# Editing a nanobody against a TIGR02265 family protein

The target was a TIGR02265 family protein from Archangiaceae.

Target sequence: MPSTNVIPTPPGGVEADYERRIQMTTPEDTARGLFFNGVLSAVVSLGGDAALKQCHSQLNDKRFEKRFTDFASYPVADFLRLALAATRVLSPKLGGSELTQQRLGGQATHDFLSSMAGRTLLLLSGDSPKRLVGNLASGYRSAVSYGERIVSMQGDHAARVVMKRDFMLPLYNEGVLKALLESVHAKDAQVRAKPLGQLDCEYELSWS

Starting nanobody (VHH), numbered sequentially along the chain: EVQLVESGGGLVQAGGSLRLSCVASGIDISGDIMAWYRQPPGNERDWVATILNDQTAYADSVKGRFTVSRDNAKNTLYLQMNSLEPEDTATYYCWDMYNDIWGQGTLVTVSS

Folding the sequences together gives this model.
């Protein structure tokens, strides 16, 4: 039954949604290795070494047992498989698959922000949520080969971000965007996803 | 084929000015996040300045004295350095964040 307005949620919830999204990718849809490394690090942060070993076992793919090259490009289908495995392993510990999306996105973002690339992005933003949000489209252009991000500022303390043909789940992106806002010290940061289609979603961001 | 090449370094007296250039070939740097770093002798690389489109940010130690800019038609990043001090002595590197490419560096020596 539909739980996201006019577009039906597939049976099986989050896991089925990952499976469907994987099937919608093409070989030209890629993400940088730094995002793979962020999720692998987040699995350890949220579930320890045991959780990472469980992810390795479920993936059965030795590429995930080593650090990816940060700025090389890899199929986003493989990134989605990693996120799906992490969800399966972490959900019992984190209170379900939906909360796991938010926690995974948030933690992976915190870990990315400790890299040279993440620190440089933070320095450019100068502790300004408005500046950080205004730079999102450019940041995504460097990070993934797919989709489109359109940012509309709603004054100095809010923004509307539309992501088109984006393969990550809306709740994962809520975690990402909230962690980014918090990294520049936004007070009372809130992110609310409003799905527009199967791969299209609007995010309403606000902070004090 | 893809490279960043810095130039414009040299010996200058304190209070002087230099303009560094970073010419990109094999890639188009317009719209990229670009940065200048410097490595003082015997030390780690320190961030100096970053540019994305019209937005710039500077390390506190250079704010007001250094200006980063770019000329997209020439595929070139610049660092204008004014009121130079001996503490600015370092090898200066440009960096393209999106492509993770560093130049070879250009040495700036500021004498007292």
């Amino acid at each position: 039954m539909p739980s996201t307005n006019v577009i039906p949620t597939p049976p099986g919830g989050v896991e089925a949604d990952y499976e469907r999204r994987i099937q919608m990718t093409t070989p030209e849809d890629t993400a940088r290795g730094l995002f793979f490394n962020g999720v692998l690090s987040a699995v350890v942060s949220l579930g320890g070494d045991a959780a990472l070993k469980q992810c390795h076992s479920q993936l059965n793919d030795k590429r995930f047992e080593k650090r990816f090259t940060d700025f090389a490009s890899y199929p986003v289908a493989d990134f989605l498989r990693l996120a799906l495995a992490a969800t399966r392993v972490l959900s019992p510990k984190l209170g379900g698959s939906e909360l796991t999306q938010q926690r995974l996105g948030g933690q992976a973002t915190h870990d990315f922000l400790s890299s040279m690339a993440g620190r440089t992005l933070l320095l450019l933003s100068g502790d300004s949520p408005k500046r950080l949000v205004g730079n999102l489209a450019s940041g995504y252009r460097s990070a993934v080969s797919y989709g489109e991000r359109i940012v509309s500022m709603q004054g100095d303390h809010a923004a509307r971000v539309v992501m088109k043909r984006d393969f990550m789940l809306p709740l994962y992106n809520e975690g990402v965007l909230k962690a980014l806002l918090e990294s520049v010290h936004a007070k009372d940061a809130q992110v609310r996803a409003k799905p527009l289609g199967q791969l299209d979603c609007e995010y309403e961001l606000s902070w004090s | 084929e893809v490279q960043l090449v810095e130039s414009g370094g040299g010996l200058v007296q304190a209070g002087g000015s230099l303009r560094l250039s970073c010419v990109a070939s094999g890639i188009d740097i317009s719209g990229d996040i670009m940065a200048w770093y410097r490595q003082p002798p015997g030390n780690e690389r320190d961030w100096v300045a970053t540019i994305l489109n019209d937005q710039t940010a500077y390390a506190d130690s250079v704010k007001g004295r250094f200006t980063v800019s770019r000329d997209n038609a020439k595929n070139t990043l610049y660092l204008q350095m004014n009121s130079l001090e001996p503490e600015d002595t370092a090898t200066y590197y440009c960096w393209d964040m999106y492509n993770d490419i560093w130049g070879q560096g250009t040495l700036v020596t500021v004498s007292s």

Every structure here was predicted, and every binding outcome was computed from those structures rather than measured.

## p.Tyr98His

Histidine replaced Tyr98 in the binder's CDR3, and the candidate came out about level with the starting design in the prediction. Tyrosine had rested against target Ser142, whereas the smaller, more polar histidine lay against target Arg141 and formed a hydrogen bond with it. One contact seemed to have been traded for another of similar worth, and the starting design remained the parent sequence.

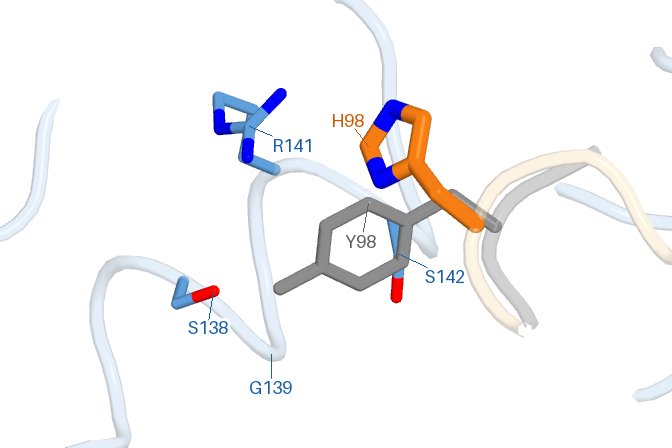
The p.Tyr98His edit, with the old side chain in gray, the new one in orange, and target Ser138, Gly139, Arg141 and Ser142 in blue. Throughout, dashed lines are the polar contacts of just the one model drawn; a bond that most other predictions lack is treated as absent in the text.

## p.Tyr98Arg

With arginine at the same CDR3 position, computed binding hardly moved. Arg98 kept the contact with target Ser142 and also leaned on target Arg141, bringing two positive charges close together. The added packing may have offset the repulsion, or the position may simply have been tolerant. Tyr98 stayed.

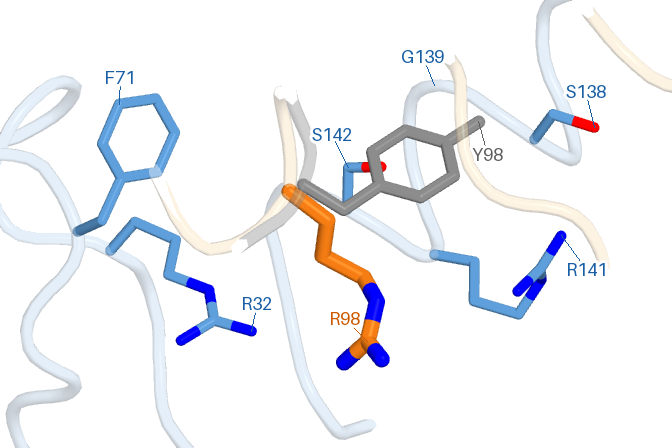
The p.Tyr98Arg edit beside target Arg32, Phe71, Arg141 and Ser142.

## p.Leu52Trp

Changing the binder's CDR2 residue Leu52 to tryptophan sent computed binding down. Leucine had fitted against target Leu124, Asn135 and Ser138. The prediction could not place the tryptophan variant reliably, so there were no new contacts to interpret. A bulky double ring may have been too much for this helical surface, and the edit was dropped.

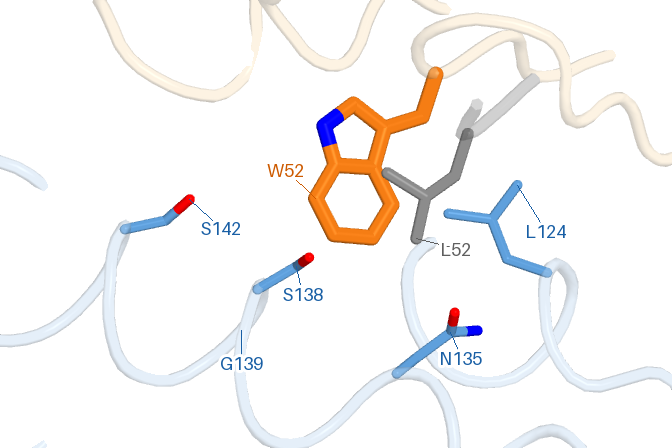
The p.Leu52Trp edit with target Leu124, Asn135 and Ser138.

## p.Asp100Thr

Threonine took the place of Asp100 in the binder's CDR3, and this candidate came out ahead in the prediction. Both residues touched target Phe71. Threonine is uncharged and carries a methyl group, which plausibly made it a better neighbour for an aromatic ring than a carboxylate had been.

Contacts also shifted elsewhere. Binder Ile33, Trp95 and Met97 gained contact with target Ser138, Ala117 and Ser142, respectively. Binder Gly31 lost its backbone hydrogen bond to target Arg141, and binder Leu52 lost touch with target Ser138. The benefit therefore may not have been purely local. Thr100 became part of the parent sequence.

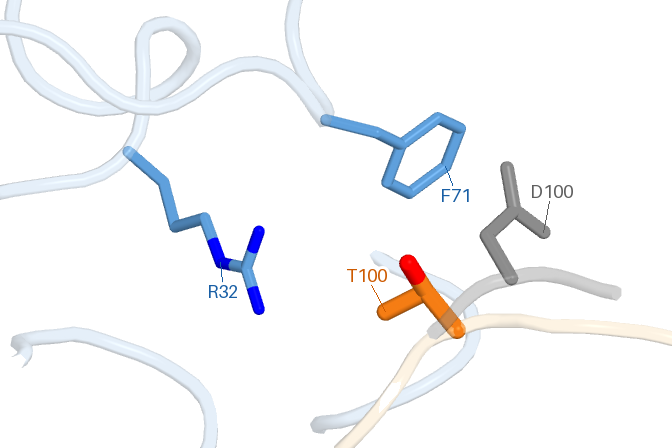
The p.Asp100Thr edit near target Arg32 and Phe71.

## p.Met97Leu

When the binder's CDR3 residue Met97 became leucine, computed binding fell. Leucine met the same target residues, Ala117 and Ser142, so the contacts alone did not explain the loss. Both side chains are hydrophobic, but unbranched methionine is more flexible and may have followed the surface more closely. Met97 was retained.

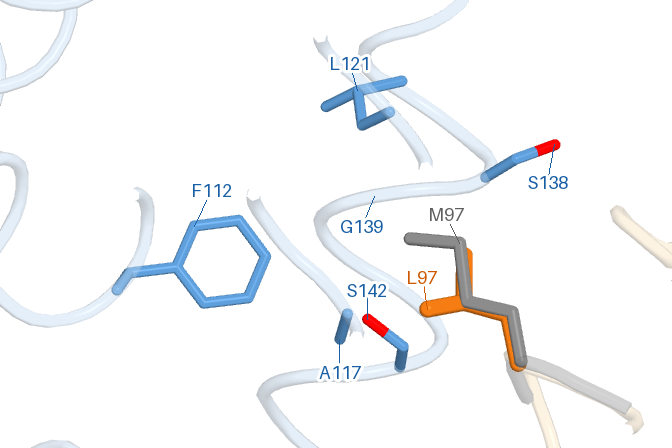
The p.Met97Leu edit among target Phe112, Ala117, Leu121 and Ser142.

## p.Asp32Glu

Lengthening the binder's CDR1 residue Asp32 to glutamate put the candidate behind the parent sequence in the prediction. Aspartate had formed a salt bridge with target Arg141, while glutamate found no consistent partner on the target. Since the charge was unchanged, the extra methylene group probably spoiled the geometry of the pair. Asp32 was kept.

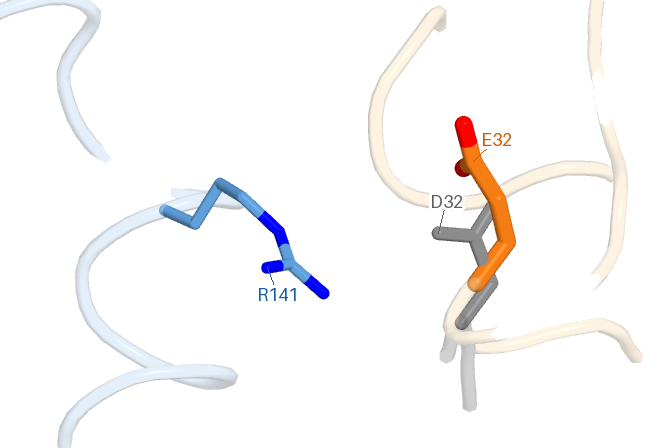
The p.Asp32Glu edit and target Arg141.

## p.Leu52Asn

Asparagine was substituted for Leu52 in the binder's CDR2, and computed binding went up. Leucine had lain against target Leu124 and Asn135. Asparagine preserved the Leu124 contact while forming hydrogen bonds to target Asn135 and Ser138. Its compact amide can both donate and accept such bonds, which appeared useful in this setting, where hydrophobic and polar target residues met. Asn52 was carried forward alongside Thr100.

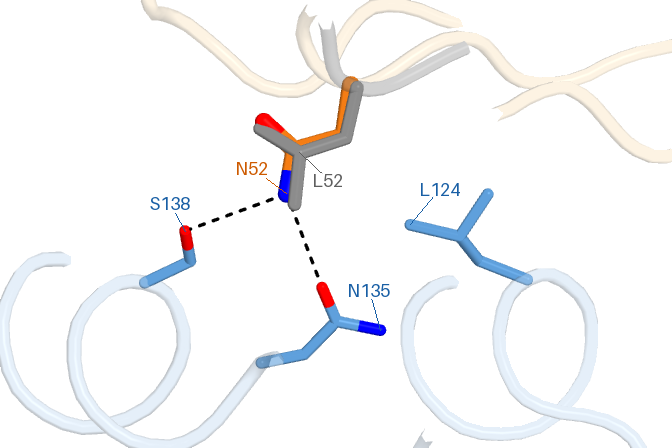
The p.Leu52Asn edit beside target Leu124, Asn135 and Ser138.

## p.Gln55Ile

A candidate with isoleucine in place of the binder's CDR2 residue Gln55 came out behind in the prediction. Glutamine had made a hydrogen bond to target Asn135, but isoleucine only grazed target Leu124. A hydrocarbon side chain cannot supply that bond, and it apparently gained too little packing to compensate. The parent sequence kept Gln55.

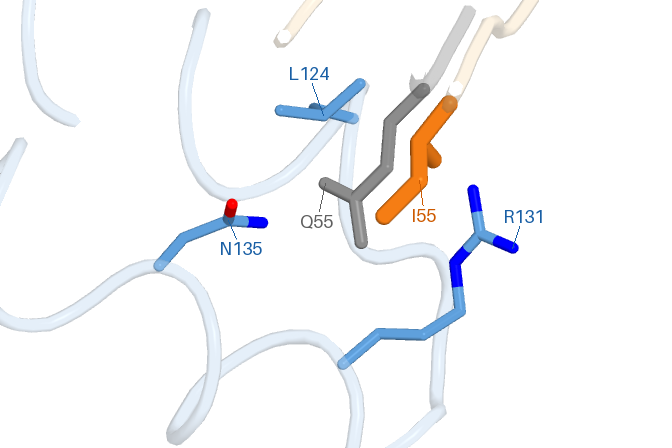
The p.Gln55Ile edit with target Leu124, Arg131 and Asn135.

## p.Met97Phe

Phenylalanine replaced Met97 in the binder's CDR3, and computed binding went down. The ring kept methionine's contacts with target Ala117 and Ser142 and also reached target Phe112, Leu121 and Ser138. Touching more of the target did not help, and the contacts left the reason unclear. One possibility was that the rigid ring fitted awkwardly within this version of the interface. The edit was set aside.

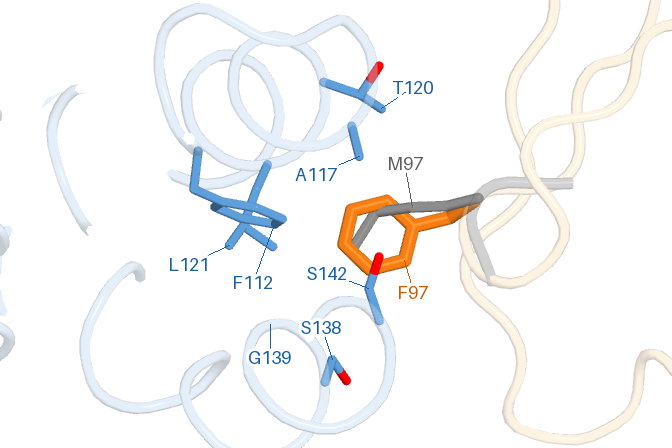
The p.Met97Phe edit among target Phe112, Ala117, Leu121, Ser138 and Ser142.

## p.Met97His

With histidine at binder position 97, the candidate fell far behind in the prediction. Methionine had sat against target Ala117 and Ser142, but no trustworthy arrangement emerged for the variant. Histidine fared worse than either leucine or phenylalanine, suggesting that a polar ring was especially costly in this partly hydrophobic spot. Met97 stayed in place.

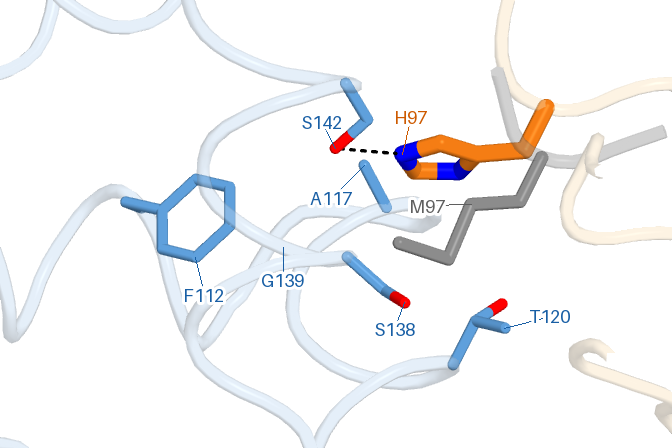
The p.Met97His edit near target Phe112, Ala117, Thr120 and Ser142.

## p.Trp95Ile

Exchanging the binder's CDR3 residue Trp95 for isoleucine lowered computed binding sharply. Tryptophan had spread across target Met116, Ala117 and Thr120, neighbours on a helical surface. The variant could not be positioned with confidence, although a much smaller, branched side chain would be unlikely to cover the same area. Trp95 was retained.

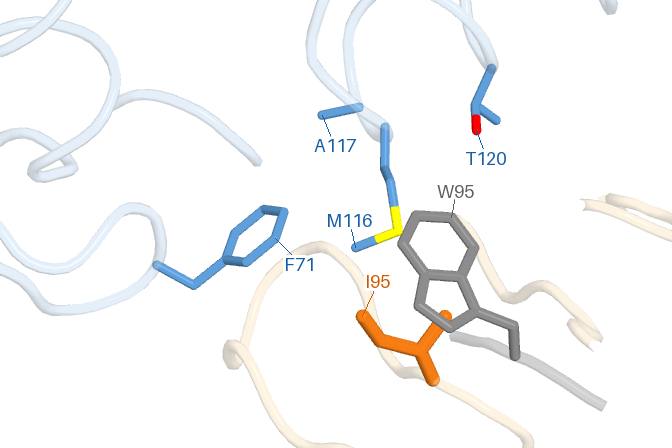
The p.Trp95Ile edit with target Phe71, Met116, Ala117 and Thr120.

## p.Thr50Ile

The binder's CDR2 residue Thr50 became isoleucine, and the candidate moved ahead of the parent sequence in the prediction. Threonine had touched target Thr120 and Leu124. Isoleucine held both contacts and added target Leu123, while binder Met97 picked up contact with target Thr120.

Isoleucine branches at the same carbon as threonine but offers more hydrocarbon and no hydroxyl, which likely suited the two target leucines. Ile50 joined Asn52 and Thr100 in the parent sequence.

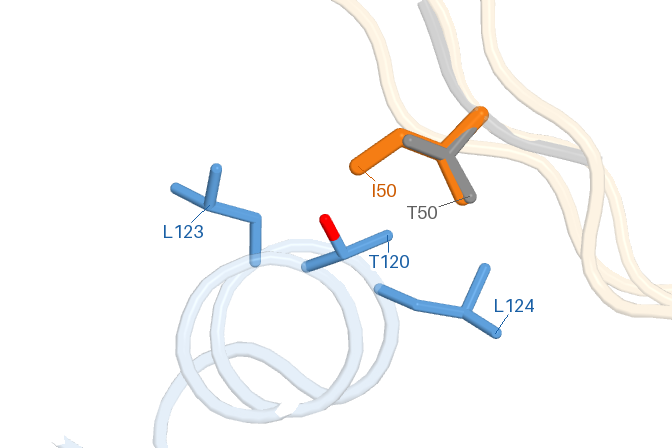
The p.Thr50Ile edit beside target Thr120, Leu123 and Leu124.

## p.Asn52Leu

Returning the binder's CDR2 position 52 to leucine left computed binding essentially unchanged. In this parent sequence, asparagine touched target Leu124 and bonded to target Asn135, without its earlier hydrogen bond to target Ser138. Leucine kept only the Leu124 contact. Asparagine's earlier advantage thus seemed to depend on its surroundings, which now included binder Ile50. With nothing gained by reverting, Asn52 stayed.

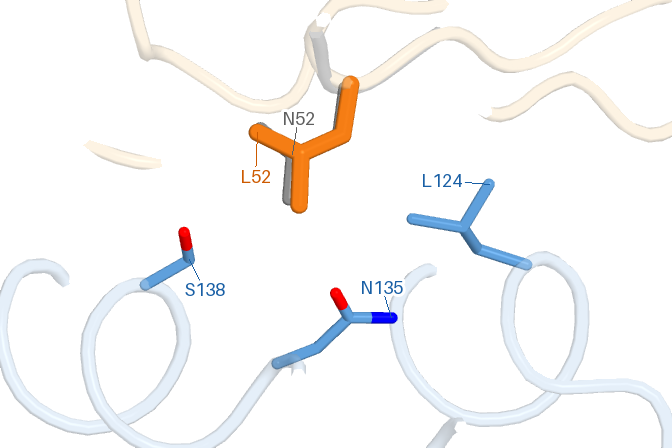
The p.Asn52Leu edit near target Leu124, Asn135 and Ser138.

## p.Met97Phe alongside Ile50

Phenylalanine was tried again at the binder's CDR3 position 97, and the candidate roughly tied with the parent sequence in the prediction. The ring matched methionine's contacts with target Ala117, Thr120 and Ser142 and added target Leu121. Elsewhere, binder Tyr98 gained a hydrogen bond to target Ser138, and binder Ile33 lost contact with target Leu124.

The same edit had been unfavorable before Ile50 arrived, so that change may have let the interface accommodate the ring. Met97 was still the residue carried forward.

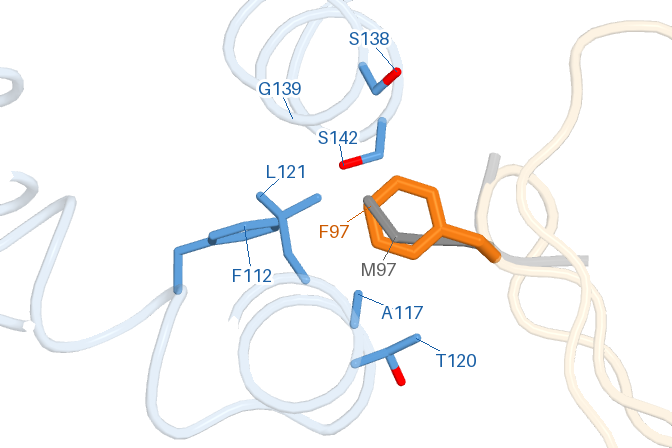
The p.Met97Phe edit with target Ala117, Thr120, Leu121 and Ser142.

## p.Gly31Asp

Aspartate replaced Gly31 in the binder's CDR1, and computed binding held about steady. Glycine had only brushed target Ser138 and Arg141. Aspartate made a backbone hydrogen bond to that arginine, but no salt bridge appeared, so the added negative charge seemed to go unused. The edit was not adopted.

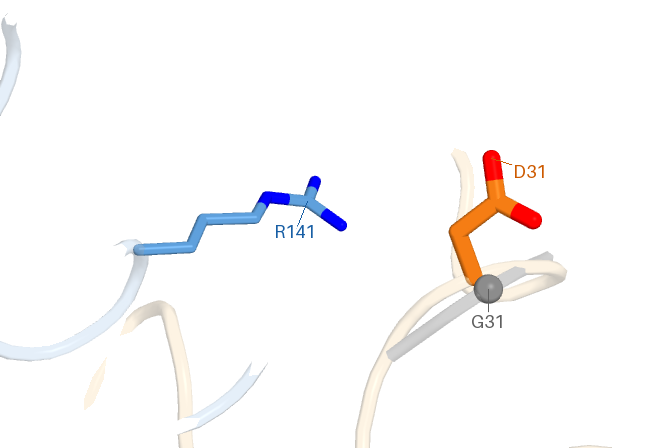
The p.Gly31Asp edit and target Arg141.

## p.Trp95Val

Valine at the binder's CDR3 position 95 put the candidate far behind in the prediction. Where tryptophan had covered target Met116, Ala117 and Thr120, the variant had no dependable placement. Valine is smaller even than isoleucine, and the result supported the idea that hydrophobic character alone was insufficient here. The parent sequence was unchanged.

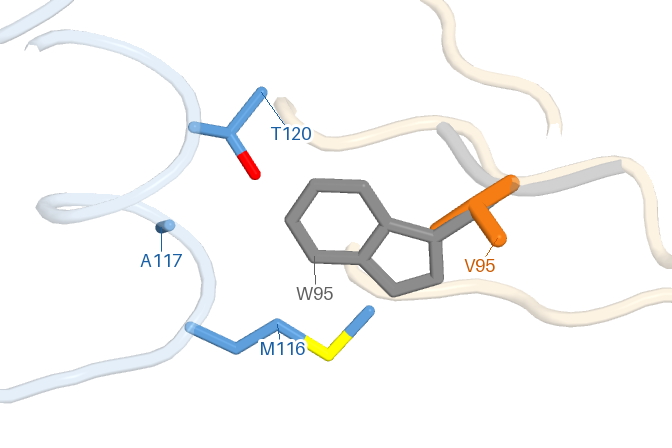
The p.Trp95Val variant laid onto the earlier design's pose, with target Met116, Ala117 and Thr120.

## p.Trp95Met

When methionine stood in for binder Trp95, computed binding dropped steeply. Tryptophan's contacts with target Met116, Ala117 and Thr120 gave way to a model too uncertain to read. A long, flexible chain had fared much like the branched ones, pointing to a need for the broad, flat indole ring. Trp95 remained.

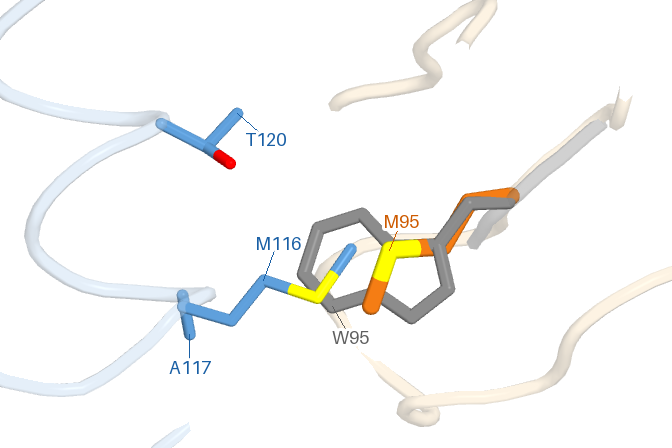
The p.Trp95Met variant overlaid on the earlier design's pose, beside target Met116, Ala117 and Thr120.

## p.Gly31Ala

A candidate carrying alanine in place of the binder's CDR1 residue Gly31 came out about even in the prediction. Glycine's faint contacts with target Ser138 and Arg141 were replaced by a backbone hydrogen bond to that arginine. Aspartate had done the same, so the bond evidently required no charge and added little. Gly31 was kept.

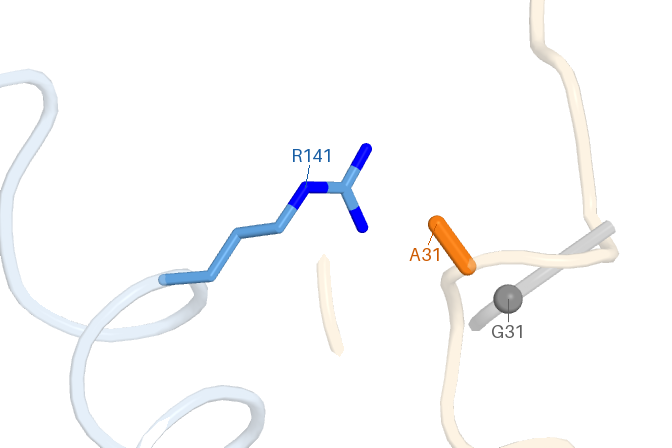
The p.Gly31Ala edit next to target Arg141.

## p.Thr50Ile, p.Leu52Asn and p.Asp100Thr together

The best design combined these three edits and came out far ahead of the starting nanobody in the prediction. Confidence in its modelled interface was moderate.

Final sequence: EVQLVESGGGLVQAGGSLRLSCVASGIDISGDIMAWYRQPPGNERDWVAIINNDQTAYADSVKGRFTVSRDNAKNTLYLQMNSLEPEDTATYYCWDMYNTIWGQGTLVTVSS

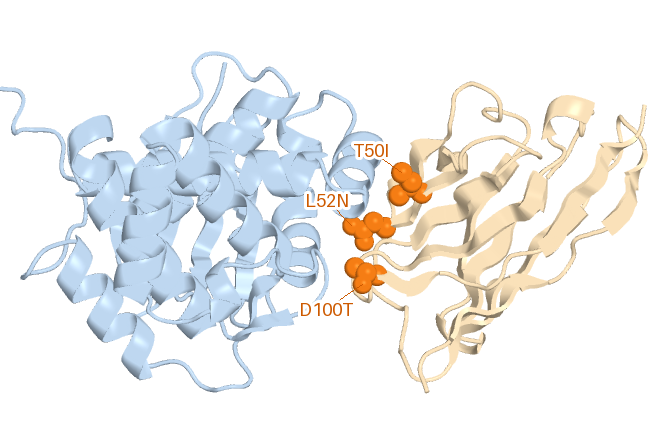
The whole final complex, with the target in pale blue, the binder in pale orange, and the changed side chains Ile50, Asn52 and Thr100 as orange spheres.

## What this target wanted from a binder

The predictions favored broad hydrophobic coverage of the target's helical surface from Met116 to Leu124. In the binder, that meant a large tryptophan ring at 95, flexible methionine at 97 and aliphatic isoleucine at 50. Binder Ile33, Tyr37, Trp47, Ala57 and Trp102 also touched this surface, although their importance was never tested.

Around that patch, the predictions favored well-placed polar groups: short, acidic Asp32 opposite target Arg141, and the amide of Gln55 opposite target Asn135. Asparagine suited binder position 52, though leucine did about as well once Ile50 was present. Beside target Phe71, neutral threonine at binder position 100 was preferred to aspartate. Binder positions 31 and 98 tolerated the edits tried without benefiting from them.

The binder edits to avoid, judging by computed binding, were above all smaller side chains at 95 and histidine at 97. Leucine at 97, tryptophan at 52, glutamate at 32 and isoleucine at 55 were also unfavorable. Phenylalanine at 97 at best broke even, despite reaching more of the target.